The target was a DUF433 domain-containing protein from candidate division MSBL1.

Target sequence: MSETVKEAKIVKDEKMGGAARLEGTRVRVMDIVKKYEILGYSAEEISQAFGVSVKDVFDALSYYQDHREEVRSEIREQRDFVEKYRSSAET

Starting antibody Fv, numbered sequentially along each chain: VH: EVQLVESGGGLIQPGGSLRLSCVVSGFTISSYPISWIRQAPGKGLEWVSVITSRGQTKYADSVKGRFTISRDSSQNTLYLQMNSLRAEDTAVYYCARILPPGSAWGQGTLVTVSS VL: DIQMTQSPSPLSASVGDRVTITCQASQDIYIDLNWYQQKPGKAPKLLIHDASNLQAGVPSRFSGSGSGTDFTFTISSLQPEDIATYYCQQSDGYPFTFGGGTKVEIK

Modelled complex:
Amino acid sequence: MSETVKEAKIVKDEKMGGAARLEGTRVRVMDIVKKYEILGYSAEEISQAFGVSVKDVFDALSYYQDHREEVRSEIREQRDFVEKYRSSAET
Amino acid sequence: EVQLVESGGGLIQPGGSLRLSCVVSGFTISSYPISWIRQAPGKGLEWVSVITSRGQTKYADSVKGRFTISRDSSQNTLYLQMNSLRAEDTAVYYCARILPPGSAWGQGTLVTVSS
Amino acid sequence: DIQMTQSPSPLSASVGDRVTITCQASQDIYIDLNWYQQKPGKAPKLLIHDASNLQAGVPSRFSGSGSGTDFTFTISSLQPEDIATYYCQQSDGYPFTFGGGTKVEIK
């Protein structure tokens, strides 16, 4: 009996604007990174919040380590939009 | 059983200082973000401050520079140091774990800032 | 800061009525929206997290829906014990913000 181990549960396709996400969900890697890095959630809290396994959370965080600029750009882009609007209104 | 018990509320004059405490049992406070939330009499809920599991602190603009959140992990206790108190700081102060899906709230402690 | 606009406030209904409360965020918050119930003199109680997920032990007559900026909280058949003030709260980013509350009363 052969044993195949599938480790990749992160997909990029047409869904969610092409953002990396957990396979079979609408949970983006960016969403997990935001909760973990910015909001300070534990991996267990993220797992419960999104209805995904703790392994899935760590898989997303691992993907992030390999694709930091991709994910940071997505987070930064949302932040830069807000700052641009605020700066324009004040000028 | 999860319990959060606030204490240290009372009557204080404007410009005064007060330290609130929140003794936690049933979970380790350094494992979860823990917040202070306040509610002025007859008004809605306002988030005040958080300390995250990694020790980051954040504050509402209305209290920034005047309030300091901290914790003592050995006593499983959260603190809120409130300086330069104003009448608008009058509220019931709750300590709470509010990041879903976890939810736990204390009973609250009343702070009244009045001349 | 993300403003949360909640309506109606207040709300009067009869026992057995379907009650609907809406909450609108000033920006896209995905599904990071929670619903709390607060009774007089008590701490808030989380009913629904992340838009639609019912907390354990919360009766099935409570439900939530929505994503992005528009969210709805529903009590399918109002009971006397549901008299309370209801708050939405976003957990998309600090500072966390609450709606102004909807006080539900029996007429």
């Amino acid at each position: 009996m052969s044993e195949t181990v599938k480790e990749a549960k992160i997909v990029k396709d047409e869904k969610m604007g092409g953002a990396a996400r957990l396979e079979g969900t609408r949970v983006r890697v960016m969403d997990i990174v935001k909760k973990y890095e910015i909001l300070g959630y534990s991996a267990e809290e993220i797992s419960q919040a999104f209805g995904v396994s703790v392994k899935d959370v760590f898989d997303a965080l691992s993907y992030y380590q390999d694709h930091r600029e991709e994910v940071r750009s997505e987070i930064r882009e949302q932040r830069d939009f807000v700052e641009k609007y605020r700066s324009s209104a004040e000028t | 059983e999860v319990q959060l018990v606030e204490s240290g509320g009372g009557l204080i004059q404007p410009g005064g200082s007060l330290r609130l405490s929140c003794v936690v049992s049933g979970f380790t406070i350094s494992s979860y973000p823990i917040s202070w939330i306040r509610q002025a009499p007859g008004k809605g809920l306002e988030w005040v401050s958080v300390i995250t599991s990694r020790g980051q602190t954040k504050y509402a603009d209305s209290v920034k520079g005047r309030f300091t959140i901290s914790r003592d992990s050995s006593q499983n206790t959260l603190y809120l140091q409130m300086n330069s108190l104003r009448a608008e700081d009058t509220a019931v102060y709750y300590c709470a774990r509010i990041l879903p899906p976890g939810s736990a709230w204390g009973q609250g402690t009343l702070v009244t800032v009045s001349s | 800061d993300i403003q949360m606009t909640q309506s109606p406030s207040p709300l009067s209904a009869s026992v057995g009525d379907r009650v609907t409360i809406t909450c609108q965020a000033s920006q896209d918050i995905y599904i990071d929206l929670n619903w709390y119930q607060q009774k007089p003199g008590k701490a808030p109680k989380l009913l629904i997290h992340d838009a639609s997920n019912l907390q354990a032990g919360v009766p099935s007559r409570f439900s939530g829906s929505g994503s992005g900026t528009d969210f709805t909280f529903t009590i399918s058949s109002l009971q006397p014990e549901d008299i309370a003030t209801y708050y939405c709260q976003q957990s998309d980013g600090y500072p966390f913000t609450f709606g102004g509350g909807t006080k539900v009363e029996i007429k």

Binding was never measured; every structure and outcome here is a computational prediction.

## Variant 1

Heavy-chain Gln56→Ser/Lys58→Tyr changed two CDR-H2 residues that grazed target Ile38, with Gln56 also near target Glu37. The pair was predicted to impair binding relative to the starting parent sequence. No reliable pose emerged to explain why.

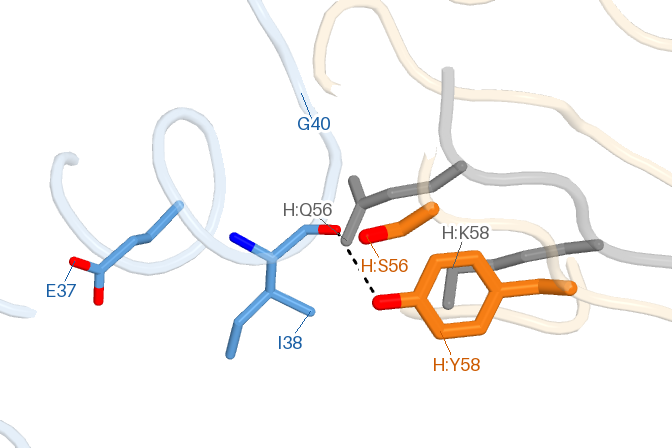
Heavy-chain Gln56→Ser/Lys58→Tyr, with old side chains gray, new ones orange, and target Glu37, Ile38 and Gly40 blue. These views use one predicted model apiece and draw its polar contacts as dashes; the description keeps to bonds found in a majority of the models.

## Variant 2

The swaps were heavy-chain Leu99→Val/light-chain Tyr94→Val. The leucine rested against target Tyr41, while the tyrosine lay on target Leu39 and hydrogen-bonded to its backbone. Predicted affinity was lower. The binder could not be placed confidently, perhaps because valine was too short to maintain these contacts.

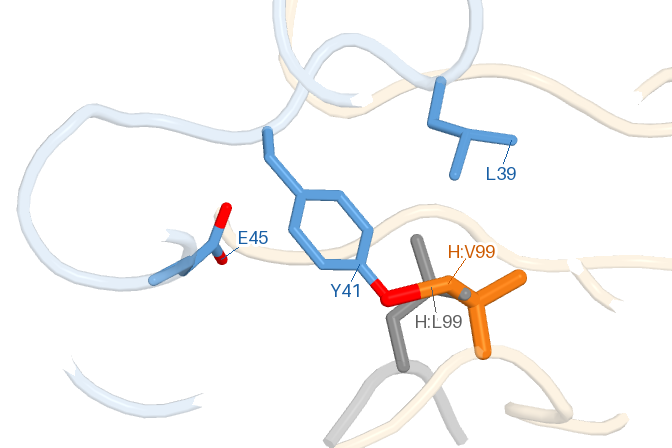
Heavy-chain Leu99→Val with target Leu39, Tyr41 and Glu45.

## Variant 3

Light-chain Asp28→Pro/Asp92→Val removed two negative charges. Asp28 skimmed target Gln78, and Asp92 held target Lys34 through a salt bridge and a backbone hydrogen bond. The variant was superior by the score and became the parent sequence.

In a shifted pose, both new residues brushed target Arg79, and the valine also approached target Ile38 and Leu39. Light-chain Asp32 switched its salt bridge from target Lys35 to Lys34, light-chain Tyr30 met target Gln78, and the heavy-chain Pro100 backbone bonded to target Tyr41. This rearrangement may have mattered more than either new side chain's contacts.

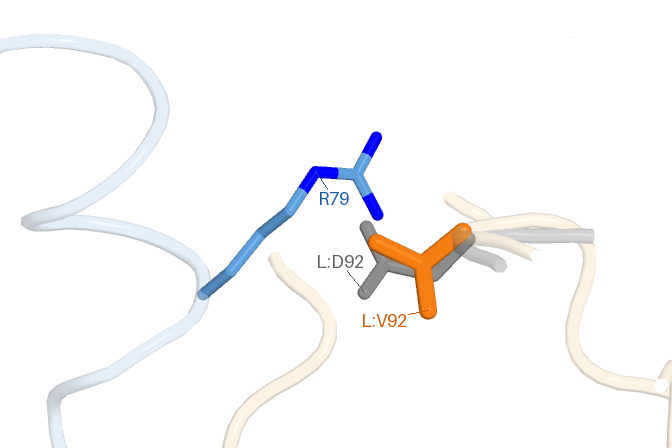
Light-chain Asp92→Val near target Arg79, with the old binder overlaid on the new pose.

## Variant 4

Light-chain Tyr30→Ser/Val92→Asp replaced the ring against target Gln78 and the valine near target Ile38, Leu39 and Arg79. Predicted affinity was essentially unchanged, and the parent sequence stayed. The serine made no lasting contact, while the aspartate paired with target Lys34 and Arg79, and light-chain Asp32 lost its salt bridge. Gains and losses plausibly cancelled.

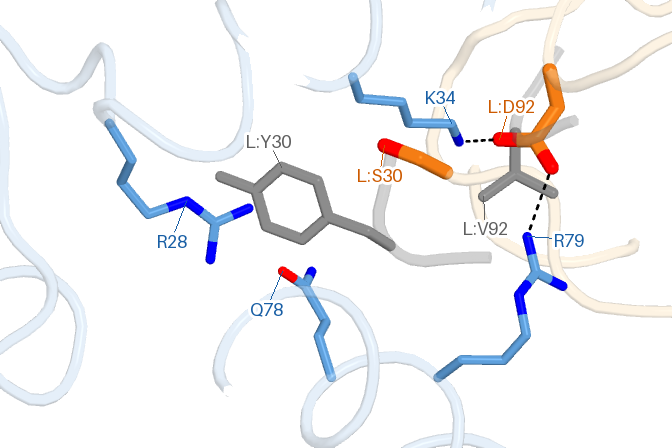
Light-chain Tyr30→Ser/Val92→Asp with target Arg28, Lys34, Gln78 and Arg79.

## Variant 5

Heavy-chain Pro33→Ser/Thr52→Leu altered residues lying against a target loop, at Tyr41 and Gly40 respectively. The swaps were predicted to improve binding, and both entered the parent sequence. The serine hydrogen-bonded to the backbone of target Gly40, and the leucine kept the packing there. Glycine leaves its backbone accessible, which may suit both a small hydrogen-bond donor and a larger nonpolar neighbour.

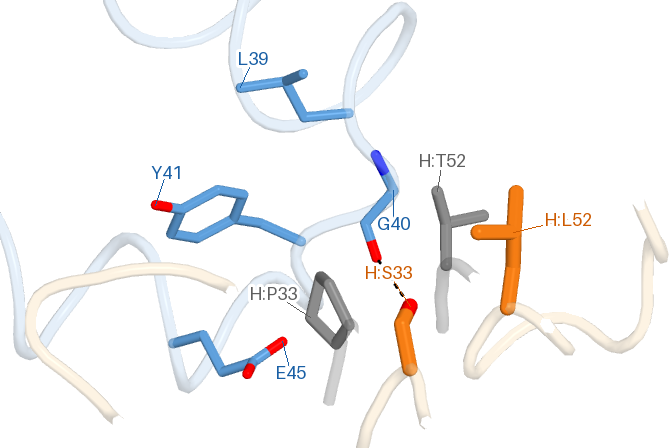
Heavy-chain Pro33→Ser/Thr52→Leu with target Leu39, Gly40, Tyr41 and Glu45.

## Variant 6

Light-chain Asp32→Asn/Tyr94→Phe removed the charge paired with target Lys34 and the hydroxyl of the tyrosine bonded to the target Leu39 backbone. This was expected to be a much weaker binder. No dependable pose was found. Both swaps roughly preserved shape, suggesting that at least one of those polar interactions was important.

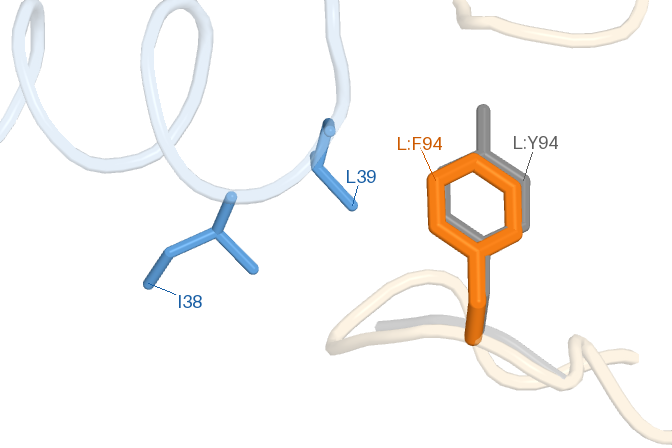
Light-chain Tyr94→Phe, overlaid on the earlier pose beside target Ile38 and Leu39.

## Variant 7

Heavy-chain Leu99→Trp/light-chain Tyr94→Gln changed two residues touching target Leu39, the leucine also touching target Tyr41. Predicted affinity was far lower. The tryptophan spread across target Lys35, Tyr41, Glu45, Ile46 and Ala49, but the glutamine only grazed Tyr41. The binder shifted and lost hydrogen bonds to target Leu39, Gly40 and Tyr41, which the broader packing apparently could not replace.

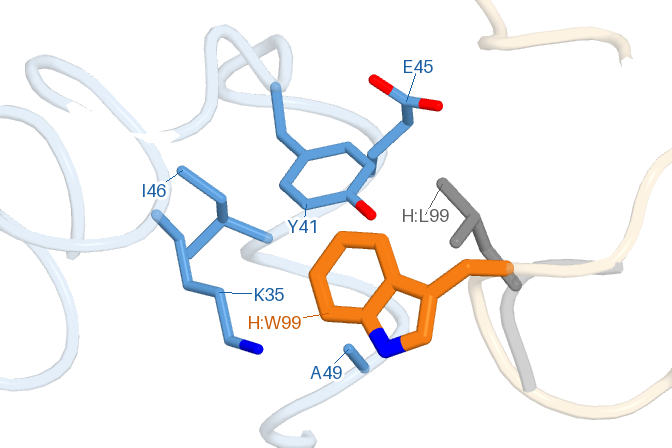
Heavy-chain Leu99→Trp in the new pose, with target Lys35, Tyr41, Glu45, Ile46 and Ala49.

## Variant 8

Heavy-chain Pro100→Leu/light-chain Pro28→Leu replaced one proline whose backbone bonded to target Tyr41 and another that now rested on target Glu83. The result was inferior by the score. Light-chain Leu28 contacted target Val82 and Glu83, whereas heavy-chain Leu100 merely skimmed target Glu45, Gln48 and Ala49. Hydrogen bonds to target Gly40 and Tyr41 disappeared, possibly because CDR-H3 lost rigidity.

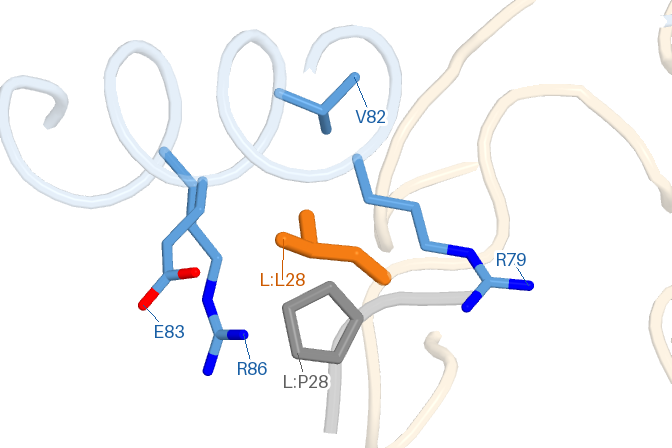
Light-chain Pro28→Leu with target Arg79, Val82, Glu83 and Arg86.

## Variant 9

Light-chain Val92→Asp, on its own, replaced the valine lightly touching target Ile38 and Leu39. It was predicted to impair binding. The aspartate regained its salt bridge and backbone bond with target Lys34, but the pose moved, and the heavy chain lost packing on target Leu39 and hydrogen bonds to Tyr41. The charge pair seemed to come at the expense of contacts elsewhere.

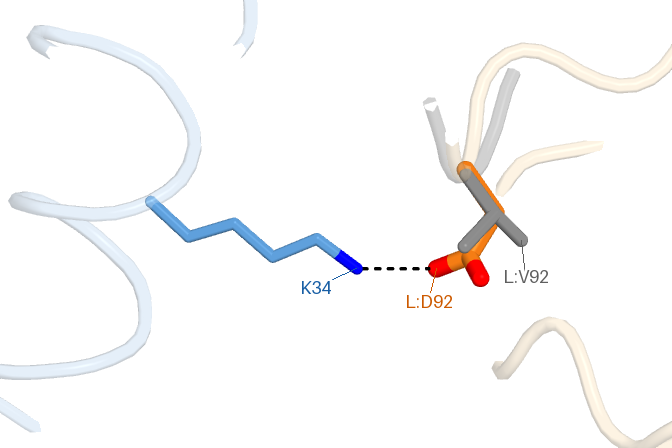
Light-chain Val92→Asp near target Lys34, with the old binder overlaid on the new pose.

## Variant 10

Heavy-chain Leu99→His/light-chain Asp32→Lys changed the leucine against target Leu39 and Tyr41 and reversed the charge facing target Lys34. A far weaker binder was expected. No trustworthy pose resulted; repulsion between lysines and a polar ring at a hydrophobic contact were both plausible causes.

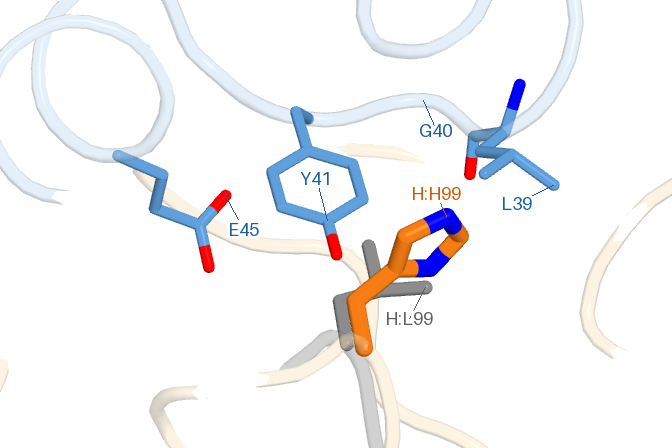
Heavy-chain Leu99→His, overlaid on the earlier pose with target Leu39, Gly40, Tyr41 and Glu45.

## Variant 11

Heavy-chain Pro101→Asp/light-chain Pro28→Asp replaced prolines resting on target Ala49 and Glu83, respectively. By the score, the variant was markedly inferior. The heavy-chain aspartate stayed on target Ala49, the light-chain one met target Val82, and hydrogen bonds to target Gly40 and Tyr41 were lost. Carboxylates probably suited these nonpolar neighbours poorly.

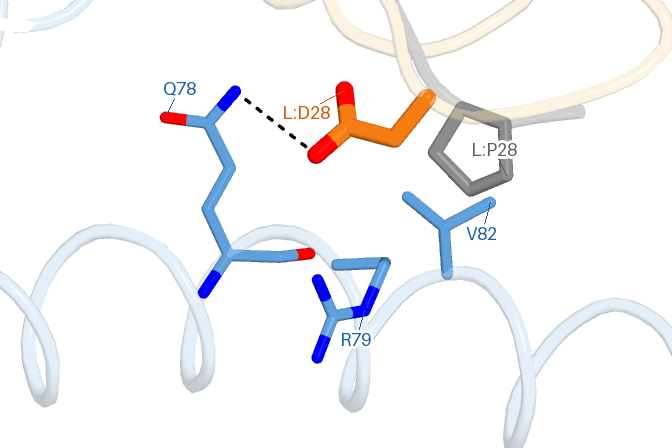
Light-chain Pro28→Asp in the new pose, with target Gln78, Arg79 and Val82.

## Variant 12

Light-chain Ser91→Asp changed a CDR-L3 residue in marginal contact with target Leu39. Predicted affinity was higher, and the swap joined the parent sequence. The aspartate only brushed target Lys35 and Leu39. Heavy-chain Tyr32 moved from target Glu45 to Gln48, and heavy-chain Ser33 traded its bond to target Gly40 for packing against Tyr41. Attraction to target Lys35 may have helped, although no salt bridge was modelled.

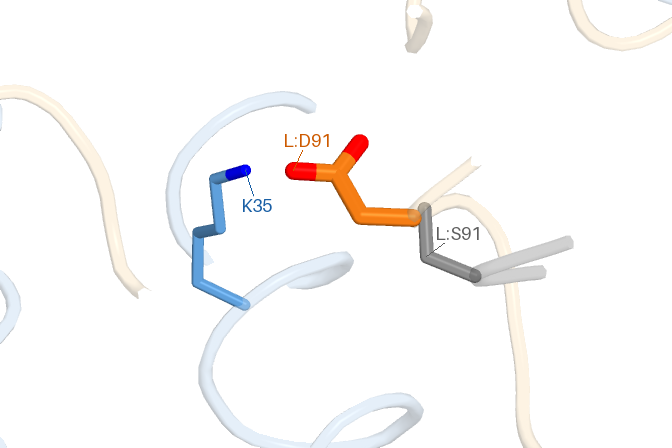
Light-chain Ser91→Asp with target Lys35.

## Variant 13

Heavy-chain Tyr32→His/light-chain Tyr30→Leu replaced two tyrosines. The first lay against and hydrogen-bonded to target Gln48; the second bonded to target Arg28 and leaned on Gln78. The pair was predicted to impair binding severely. In a shifted pose, the histidine sat on target Glu45 and the leucine hardly reached target Lys34, Gln78 and Val82. Neither reproduced tyrosine's combination of packing and hydrogen bonding, a likely cause.

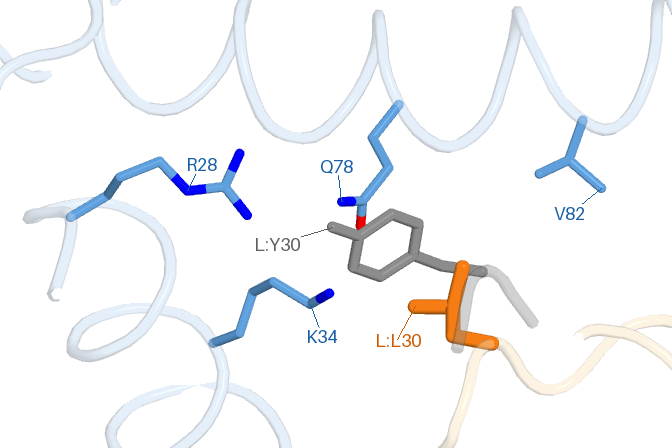
Light-chain Tyr30→Leu with target Arg28, Lys34, Gln78 and Val82.

## Variant 14

Heavy-chain Arg97→Gln/Pro101→Ile changed an arginine without persistent target contact and the proline on target Ala49. This was expected to be a weaker binder. The new residues kept the same contact pattern, but the pose shifted, separating heavy-chain Leu52 from target Gly40 and breaking the bond from heavy-chain Ser53 to target Ser42. Local contacts did not explain the result; CDR-H3 may have changed shape.

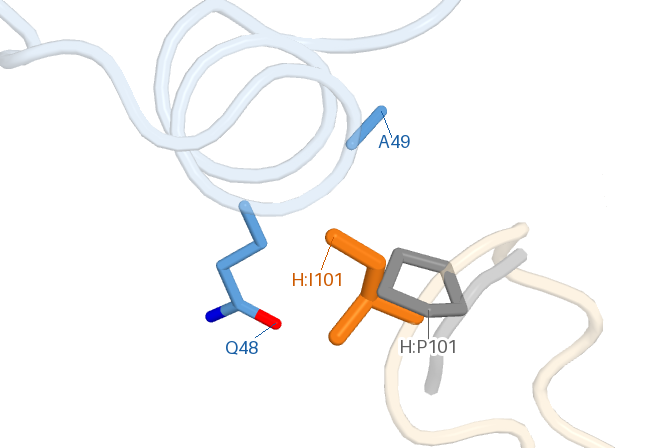
Heavy-chain Pro101→Ile with target Gln48 and Ala49.

## Variant 15

Heavy-chain Ser31→Asn/light-chain Pro28→Asp replaced a serine skimming target Ser42 and Glu45 and the proline on target Glu83. Predicted affinity was lower. The asparagine remained peripheral, the aspartate had no stable partner, and heavy-chain Tyr32 left target Gln48. Repulsion from target Glu83 could have contributed, as it could in variant 11.

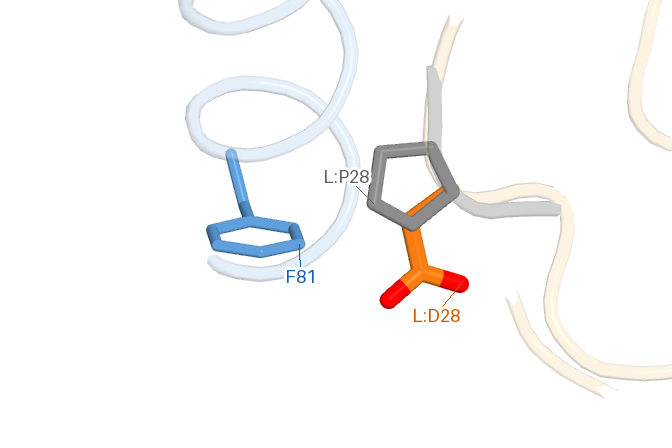
Light-chain Pro28→Asp with target Phe81, the old binder overlaid on the new pose.

## Variant 16

Light-chain Tyr94→Leu replaced the side chain that lay on target Leu39 and bonded to its backbone. The single swap was predicted to impair binding greatly. No reliable pose remained, suggesting that hydrophobic bulk alone could not substitute for the ring and its hydroxyl.

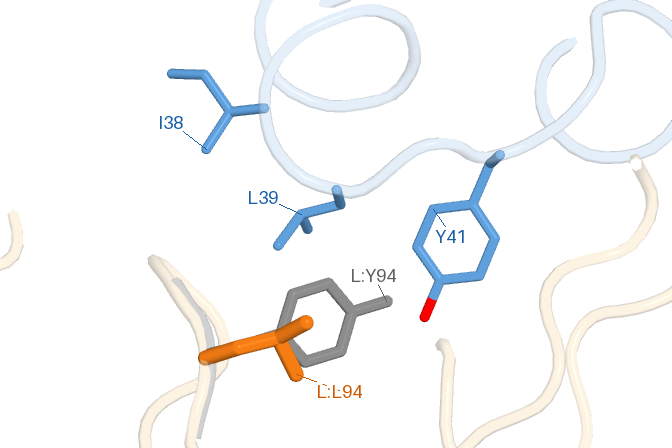
Light-chain Tyr94→Leu, overlaid on the earlier pose with target Ile38, Leu39 and Tyr41.

## Variant 17

Light-chain Gly93→Trp added a large side chain where glycine had grazed target Leu39. It was inferior by the score. The tryptophan contacted target Lys34, Ile38 and Arg79, while heavy-chain Arg54 lost packing against target Gly40 and Ser42. Added bulk, or the loss of glycine's flexibility, may have disturbed the fit.

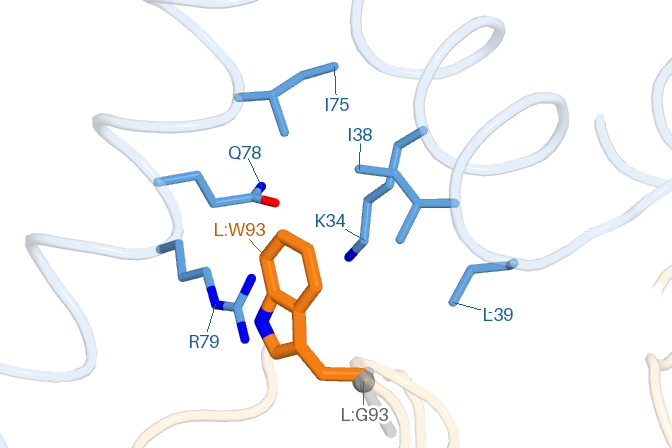
Light-chain Gly93→Trp in the new pose, with target residues including Lys34, Ile38, Leu39 and Arg79.

## Final design

Variant 12 was the best overall, with predicted affinity far higher than at the start. It carried heavy-chain Pro33→Ser/Thr52→Leu and light-chain Asp28→Pro/Ser91→Asp/Asp92→Val.

Final sequence: VH: EVQLVESGGGLIQPGGSLRLSCVVSGFTISSYSISWIRQAPGKGLEWVSVILSRGQTKYADSVKGRFTISRDSSQNTLYLQMNSLRAEDTAVYYCARILPPGSAWGQGTLVTVSS VL: DIQMTQSPSPLSASVGDRVTITCQASQPIYIDLNWYQQKPGKAPKLLIHDASNLQAGVPSRFSGSGSGTDFTFTISSLQPEDIATYYCQQDVGYPFTFGGGTKVEIK

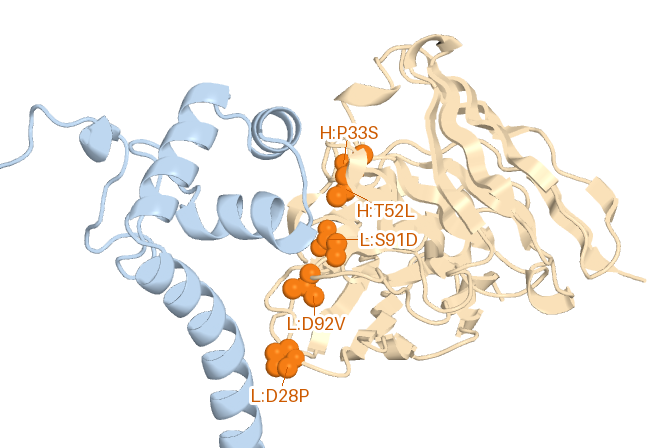
The final complex, with the target pale blue, the binder pale orange and side chains differing from the start as orange spheres.

## What the predictions favored

The confidently modelled interface centred on target Leu39 to Ser42 and the adjoining helices. The clearest preference was for light-chain Tyr94 at target Leu39, since every variant replacing it fared worse. Heavy-chain Leu52, Leu99 and Pro101 supplied nonpolar packing around target Gly40, Tyr41 and Ala49. Small polar heavy-chain Ser33 and Ser53 hydrogen-bonded to target Glu45, and heavy-chain Arg54 to the backbone of target Tyr36 and Gly40.

Around this core, the predictions favored acidic light-chain residues at 32 and 91, near target Lys34 and Lys35, and nonpolar ones at 28 (proline) and 92 (valine). They also favored keeping heavy-chain Tyr32 at target Gln48 and light-chain Tyr30 at target Arg28 and Gln78. Apart from light-chain positions 91 to 94, these preferences rested on paired swaps or modelled contacts alone.

The changes to avoid were replacing the CDR-H3 prolines, putting aspartate at light-chain 28 or 92, and adding bulk or salt bridges that cost contacts with the target's central loop.